Shaping a nanobody against the copper chaperone PCu(A)C

A lysine on a strand of the target offered a binder three things at once: a positive charge, a long hydrocarbon stem and an accessible backbone. It belonged to the copper chaperone PCu(A)C from an uncultured Campylobacter species, and the binder was a nanobody of 116 residues. All structures and all changes in binding came from computation, and none was checked by experiment.

Target sequence: MIKKSMFIFGLLSSFIFANDIRISDAFAFESPTNSKHGAVFLKIENVGDKDINLIKASSNISDNVELHTHSDENGVIRMIKVDKMTIKAKSSLELKPKHEHIMLLNLKRPITKSTKIQLQLAFDNKSIVTVRNIAIKSR

Starting nanobody: EVQLVESGGGLVQAGGSLGLSCSASGLTGWFNVMGWYRQAPGKQREFVARIIGSDYTDYADTVKGRFTISRDNAKNTVYLQMNSLKPEDTAVYYCSSLDSDENPYWGQGTLVTVSS

The two are predicted to dock like this:
Amino acid sequence: MIKKSMFIFGLLSSFIFANDIRISDAFAFESPTNSKHGAVFLKIENVGDKDINLIKASSNISDNVELHTHSDENGVIRMIKVDKMTIKAKSSLELKPKHEHIMLLNLKRPITKSTKIQLQLAFDNKSIVTVRNIAIKSR
Amino acid sequence: EVQLVESGGGLVQAGGSLGLSCSASGLTGWFNVMGWYRQAPGKQREFVARIIGSDYTDYADTVKGRFTISRDNAKNTVYLQMNSLKPEDTAVYYCSSLDSDENPYWGQGTLVTVSS
């Protein structure tokens, strides 16, 4: 007799972190010739039933990655660093040009069509999510 | 092949200190996250500390203020300084890492025994 389900569940639950977070539509622009900075845009979906916060981003092409949002002061839009980005339960947050984004400061090299950007996002529920297949777009 | 090797475990009296280290070898690519877990006799493995990138640290509440994680990126080594040790800190301590594809790697563990 084969004991199908109990063995598999016991083994997997010891070493697997649950992931209620889904990343899609990730892209960055090619760097202008003199630019030292880049940005990554993407969509974060929270399919879980608790709010989560993105608290840290890390990349292989920059040692200084910041979370940025816009603020509107008297009709002037400013980009400001934030400590976190909240994704409400059963909802999504879209990071897009002129809105929230992930800023790559002091790029180790310019972003070109051949660049492979590696990016990991850390959340306050202890999740680490790798952003895969970041498309590189022309400006 | 990625290998994680812990060292520094041993017997120490309550209130004492002990430093653990973990050397990573066979690294191909970007290793952003390194950390420590522990397993006490008869209990499940639990999170202790992690370091993300060069300087972002996160601790379990039970060790916050007593334990310090750090890393030497040039040597691919992560450290755990454990101060003010208590008998409840007795466990096998495991080094851990994630690669850029989220594949987990584990060391074989090092035993820390804290006597009263």
């Amino acid at each position: 007799m084969i004991k199908k389900s109990m063995f598999i569940f016991g083994l997997l639950s010891s070493f697997i972190f649950a992931n209620d977070i889904r990343i899609s539509d990730a892209f960055a622009f090619e760097s202008p010739t003199n630019s030292k900075h880049g940005a990554v845009f993407l969509k974060i979906e929270n399919v879980g039933d608790k709010d989560i916060n993105l608290i840290k981003a890390s990349s292989n092409i920059s040692d200084n990655v910041e979370l940025h949002t816009h603020s509107d002061e008297n009709g002037v839009i400013r980009m400001i660093k934030v400590d976190k980005m909240t994704i409400k339960a059963k909802s999504s947050l879209e990071l897009k040009p002129k809105h929230e984004h992930i800023m790559l400061l002091n790029l180790k090299r310019p972003i070109t069509k051949s660049t492979k950007i590696q990016l990991q996002l850390a959340f306050d529920n202890k999740s680490i999510v790798t952003v895969r297949n970041i498309a590189i777009k022309s400006r | 092949e990625v290998q994680l090797v812990e060292s520094g475990g041993g017997l120490v009296q309550a209130g004492g200190s002990l430093g653990l280290s973990c050397s990573a070898s066979g690294l191909t690519g970007w290793f952003n996250v390194m950390g420590w877990y522990r397993q006490a006799p008869g209990k499940q493995r639990e999170f202790v500390a992690r370091i993300i990138g060069s300087d972002y640290t996160d601790y379990a509440d039970t060790v916050k203020g007593r334990f310090t994680i750090s890393r030497d990126n040039a040597k691919n080594t992560v450290y755990l300084q454990m101060n003010s040790l208590k008998p409840e800190d007795t466990a096998v301590y495991y080094c851990s890492s994630l690669d850029s594809d989220e594949n987990p790697y584990w060391g074989q563990g090092t035993l820390v025994t804290v006597s009263s």

The lysine was Lys126, in a site made mostly of strands. Residues are numbered sequentially along each chain, without an antibody numbering scheme. Every swap was in the nanobody, and each candidate was built from and compared with the current lead, initially the starting design.

(1) D99E/E102L changed two acidic residues in CDR3. The backbone of Asp99 had hydrogen-bonded to target Gln120, while Glu102 lay against target Val129 and Thr130 and hydrogen-bonded to the latter. The pair was predicted to be harmful. No reliable binding arrangement emerged, and neither swap could be blamed individually.

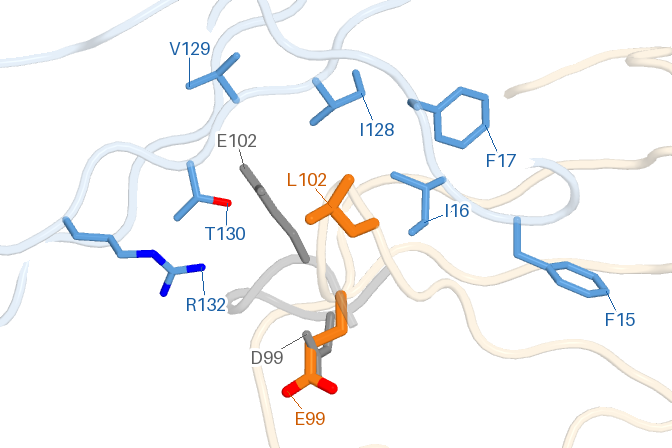
D99E/E102L overlaid on the earlier pose near target Val129, Thr130 and Arg132, with old side chains gray, new ones orange and target residues blue. These views use one predicted model apiece and draw its polar contacts as dashes; some don't hold up in repeat predictions, and the text doesn't count them.

(2) W30Y/E102G altered Glu102, beside target Thr130, and CDR1's Trp30, which had covered target Ser58, Ser59, Asn60, Gln118, Leu119 and Gln120. This was expected to hurt badly. The nanobody could not be placed with any certainty. A smaller ring may have covered that broad patch poorly, though the pairing left the cause open.

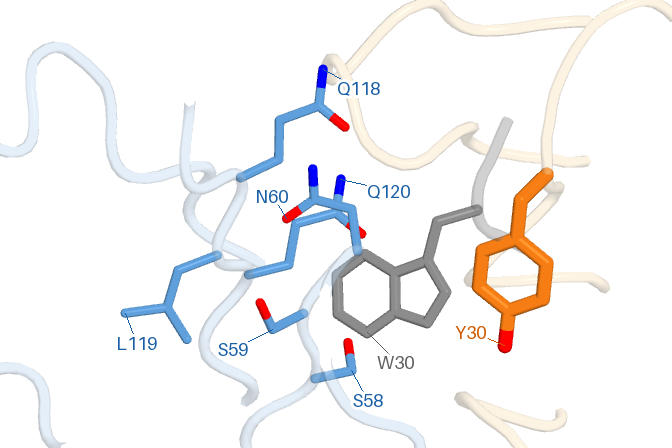
W30Y beside target Ser58 to Asn60 and Gln118 to Gln120.

(3) Y56V/Y59Q removed two CDR2 rings. Tyr56 had rested on target Ile55 and Lys56, whereas Tyr59 had no lasting contact. The prediction was that the pair would be damaging. The model gave no dependable complex; perhaps valine was too short to replace the ring, but it was not tested alone.

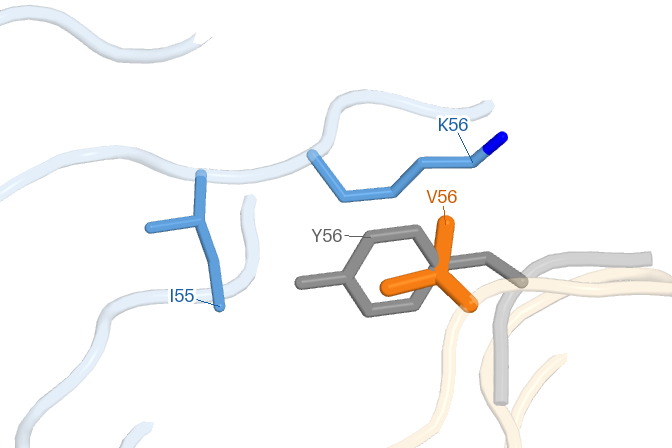
Y56V beside target Ile55 and Lys56.

(4) N32L/S100T touched two polar contacts. Asn32 in CDR1 had hydrogen-bonded to target Gln120, and Ser100 in CDR3 to target Gln118 and, through its backbone, Thr130. Together the swaps were predicted to be very harmful, and the docking became uncertain. Leucine has no side-chain hydrogen bonds to offer and threonine adds a branch, so either could have been responsible.

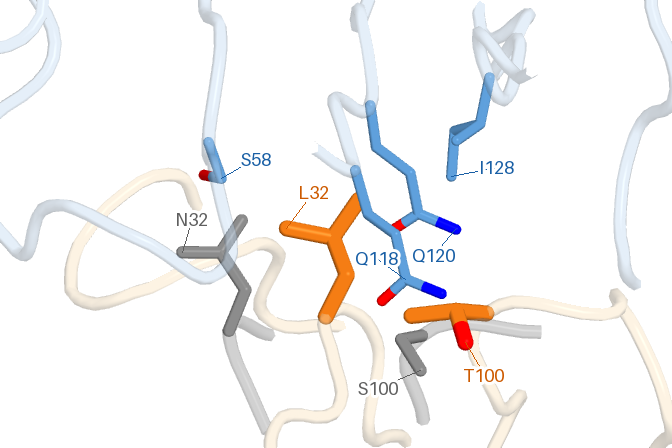
N32L/S100T among target Ser58, Gln118, Gln120 and Ile128.

(5) E102I put a branched hydrocarbon where glutamate had met target Val129 and Thr130. It was predicted to be tolerated, with no clear gain, so the current lead stayed. Isoleucine only grazed target Gln120, Ile128 and Thr130, suggesting that the glutamate's hydrogen bonds had been worth little overall.

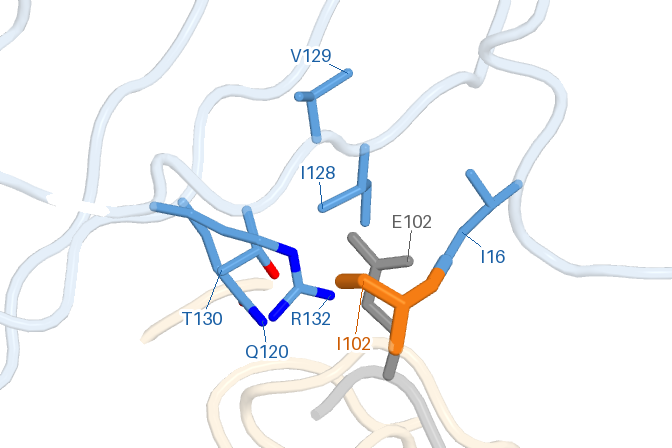
E102I near target Gln120, Ile128 and Thr130.

(6) E102T tried a small polar side chain at the same spot beside target Thr130. The swap was predicted to be harmless, and was not kept. Threonine just brushed target Arg132, and the nanobody's Lys64 came near the similarly charged target Lys126. Again the glutamate looked dispensable.

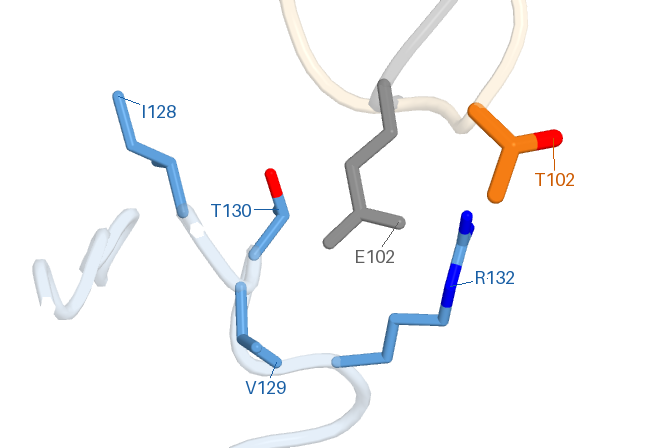
E102T near target Thr130 and Arg132.

(7) R50Y replaced a CDR2 arginine that had lain against target Lys126 and hydrogen-bonded to its backbone. This was predicted to be advantageous, and the candidate became the current lead. Tyr50 contacted both Lys126 and Ile128 of the target. Elsewhere, the nanobody's Phe47 reached target Lys126 and its Ile52 reached target Lys56, while Tyr56 lost target Ile55 and Glu102 lost a hydrogen bond to target Thr130. A neutral ring probably suited the lysine's stem and the neighbouring isoleucine better than a second positive charge did.

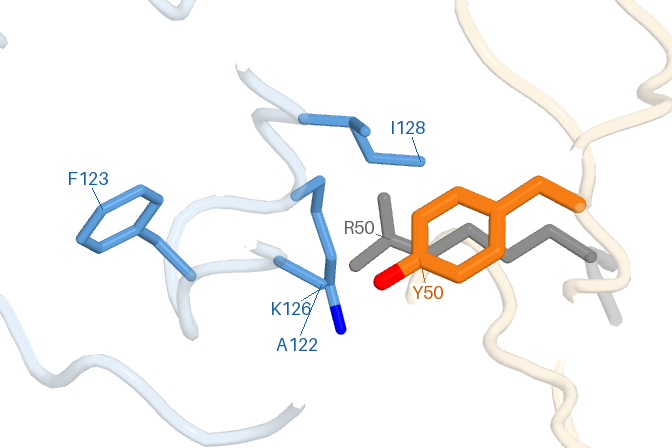
R50Y beside target Lys126 and Ile128.

(8) D58Y introduced another ring into CDR2, where Asp58 had touched target Lys126 and formed a salt bridge with it. The swap was expected to hurt greatly. No trustworthy complex was found, plausibly because the lysine's charged tip had lost its partner.

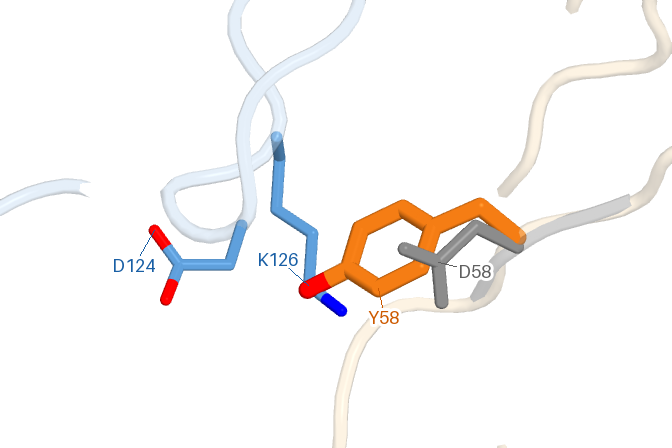
D58Y overlaid on the earlier pose near target Asp124 and Lys126.

(9) N32P exchanged the CDR1 asparagine that hydrogen-bonded to target Gln120. Proline was predicted to be highly damaging, and the binding mode was left unresolved. It cannot donate a hydrogen bond and also restricts the backbone, which may have disturbed the loop carrying Trp30.

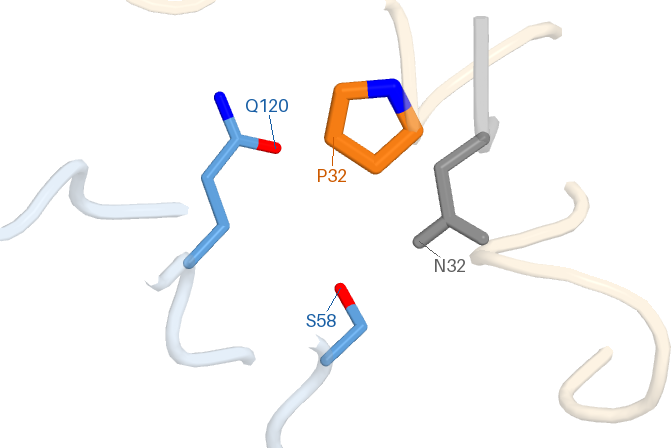
N32P beside target Ser58 and Gln120.

(10) Y56Q/E102M changed Tyr56, now resting on target Lys56, and Glu102, which had no persistent contact in the current lead. The combination was predicted to be strongly harmful. No firm placement resulted. Since position 102 had accepted other side chains, loss of the ring was the likelier cause, though unproven.

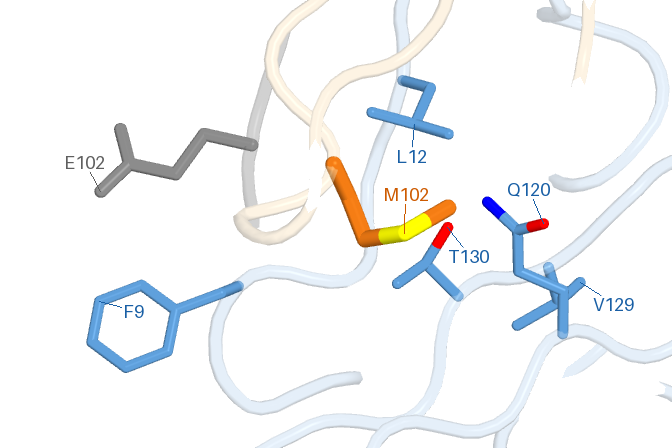
E102M overlaid on the earlier pose near target Gln120, Val129 and Thr130.

(11) W30F put a single ring in place of the tryptophan spanning target Ser58 to Asn60 and Gln118 to Gln120. On its own, it was expected to hurt severely. The complex could no longer be modelled reliably. As with the earlier tyrosine, the smaller ring probably could not bridge both stretches of the target.

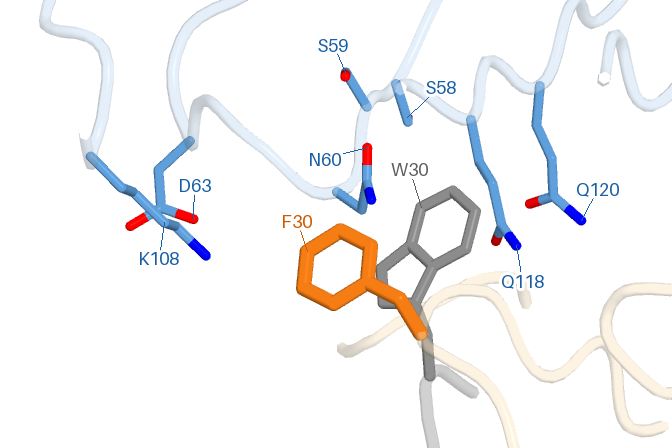
W30F near target Ser58, Ser59, Asn60, Gln118 and Gln120.

(12) L98E placed an acid in CDR3, where Leu98 had leaned on target Ile128. The predicted effect was very damaging, with no credible docking. Pressing a charge against a hydrocarbon side chain costs it water and offers nothing in return, a likely explanation here.

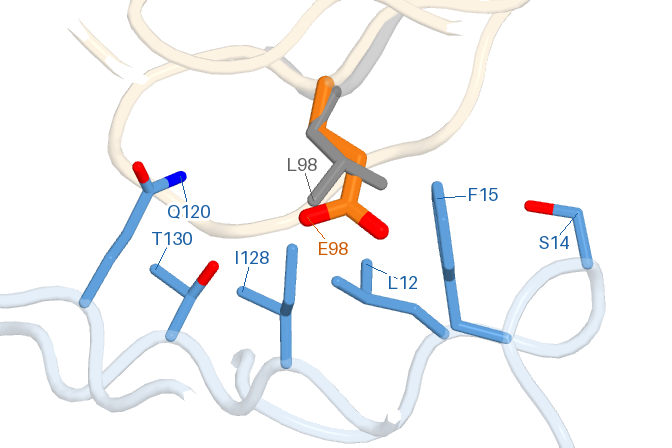
L98E overlaid on the earlier pose near target Gln120, Ile128 and Thr130.

(13) L98E/S100A again replaced the leucine on target Ile128, along with Ser100, by now only lightly touching target Gln118, Thr130 and Arg132. This too was predicted to be very harmful, and its placement was uncertain. L98E alone had done comparable damage, so little could be learned about the alanine.

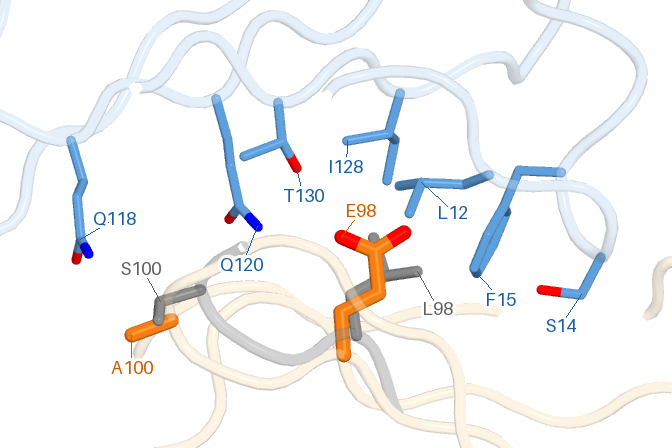
L98E/S100A overlaid on the earlier pose near target Gln118, Ile128 and Thr130.

(14) Y50M substituted a flexible chain for the ring lying on target Lys126 and Ile128. Methionine was expected to hurt considerably. The model settled on no convincing arrangement. Removing arginine's charge was apparently not the whole benefit of tyrosine; its broad, rigid ring or its hydroxyl seemed to matter too.

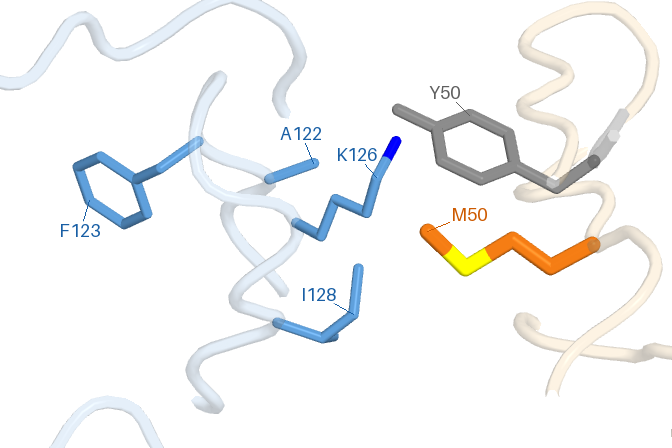
Y50M beside target Lys126 and Ile128.

(15) Y56W/Y105W enlarged two rings: Tyr56, on target Lys56, and CDR3's Tyr105, which had no stable contact. The pair was predicted to be helpful, and both swaps entered the current lead. The nanobody shifted, Trp56 covered target Ile55 as well as Lys56, and Glu102 settled against target Thr130. Trp105 still made no lasting contact. The wider ring at 56 was a plausible source of the gain, but the swaps were never separated.

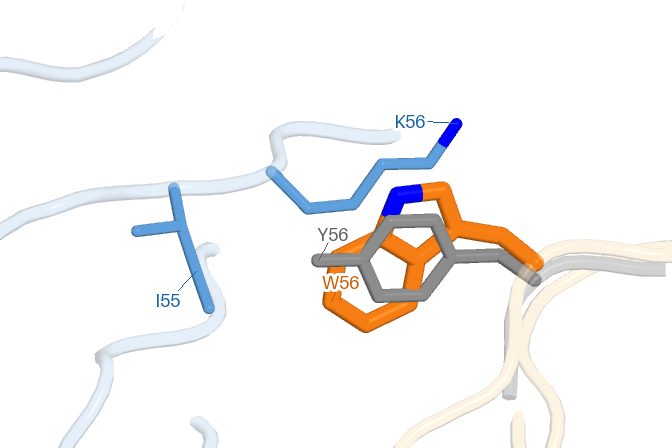
Y56W beside target Ile55 and Lys56.

(16) N103D added a negative charge at a CDR3 position with no regular target partner. It was predicted to be tolerated but no better, and was left out. The nanobody moved and Asp103 met target Lys4, while Glu102 lost a salt bridge to target Arg132. The gain and loss may have cancelled.

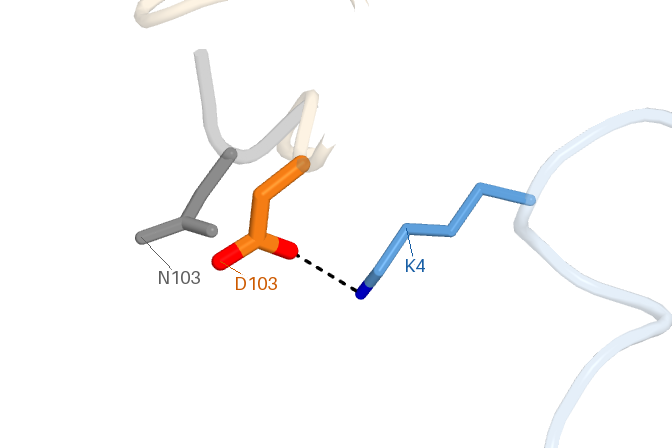
N103D beside target Lys4.

(17) E102G removed a side chain that, in the current lead, touched target Thr130, hydrogen-bonded to its backbone and formed a salt bridge with target Arg132. The swap was predicted to be highly advantageous and was carried forward. Gly102 made only glancing contact with those two residues, so contacts did not explain the gain. Glycine may have let CDR3 adopt a more comfortable shape, which isoleucine and threonine could not. Its earlier appearance alongside W30Y showed how a partner swap might mask a useful one.

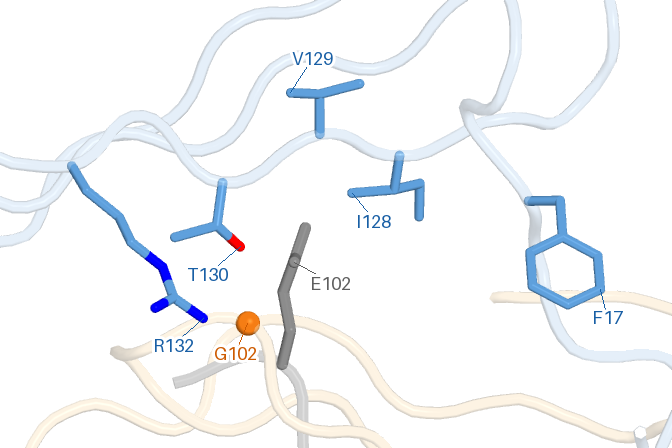
E102G near target Thr130 and Arg132.

(18) Y59W enlarged a CDR2 residue whose backbone now hydrogen-bonded to target Lys126. It was predicted to be harmless, without improving on the current lead. Trp59 kept the same bond, as might be expected of a contact made by the main chain.

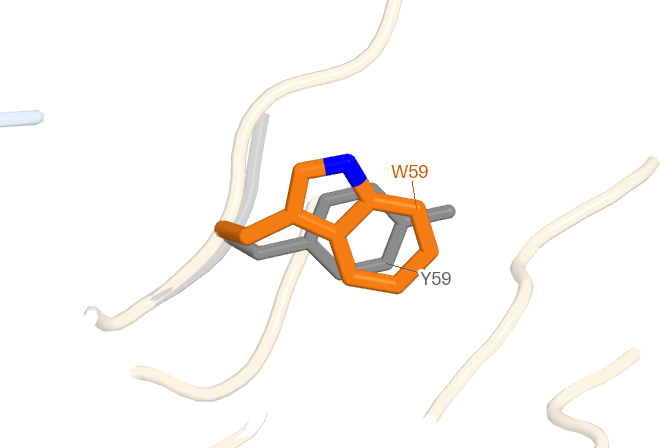
Y59W, with no target residue close enough to be drawn.

The best design was candidate 17, carrying R50Y/Y56W/E102G/Y105W. It was predicted to bind far better than the starting nanobody, and its modelled interface was well defined.

Final nanobody: EVQLVESGGGLVQAGGSLGLSCSASGLTGWFNVMGWYRQAPGKQREFVAYIIGSDWTDYADTVKGRFTISRDNAKNTVYLQMNSLKPEDTAVYYCSSLDSDGNPWWGQGTLVTVSS

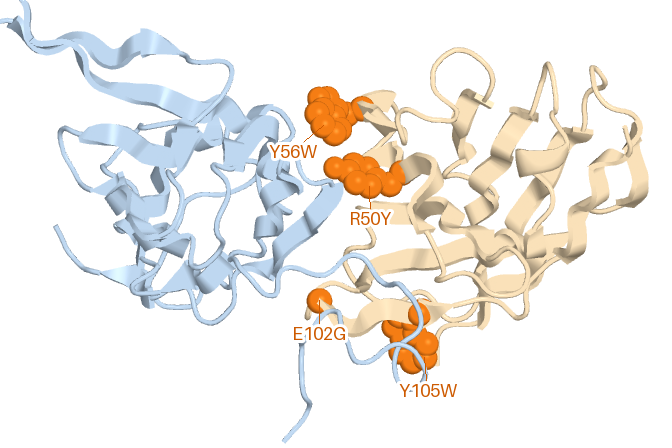
The final complex, with the target pale blue, the nanobody pale orange and the side chains that differ from the start as orange spheres.

Against this target, the predictions favored rings over hydrocarbon surfaces, combined with a few well-placed polar groups. Target Lys126 was best served by Tyr50 and Phe47 against its side chain, Asp58 at its charge and a backbone hydrogen bond from position 59. Target Ile128 lay against Val33, Tyr50 and Leu98. Trp30 spanned the patch around target Ser58 and Gln120, with Asn32 hydrogen-bonding to both. A large aromatic at 56 appeared to suit target Ile55 and Lys56, although that evidence came only from paired swaps. In CDR3, Ser100 and the backbones of Asp99 and Asp101 supplied hydrogen bonds, while glycine was preferred at 102.

The predictions argued against a smaller ring at 30, proline at 32, arginine or methionine at 50, trading the acid at 58 for a ring, and an acid at 98. The swaps tried alone at 59 and 103 offered no predicted advantage.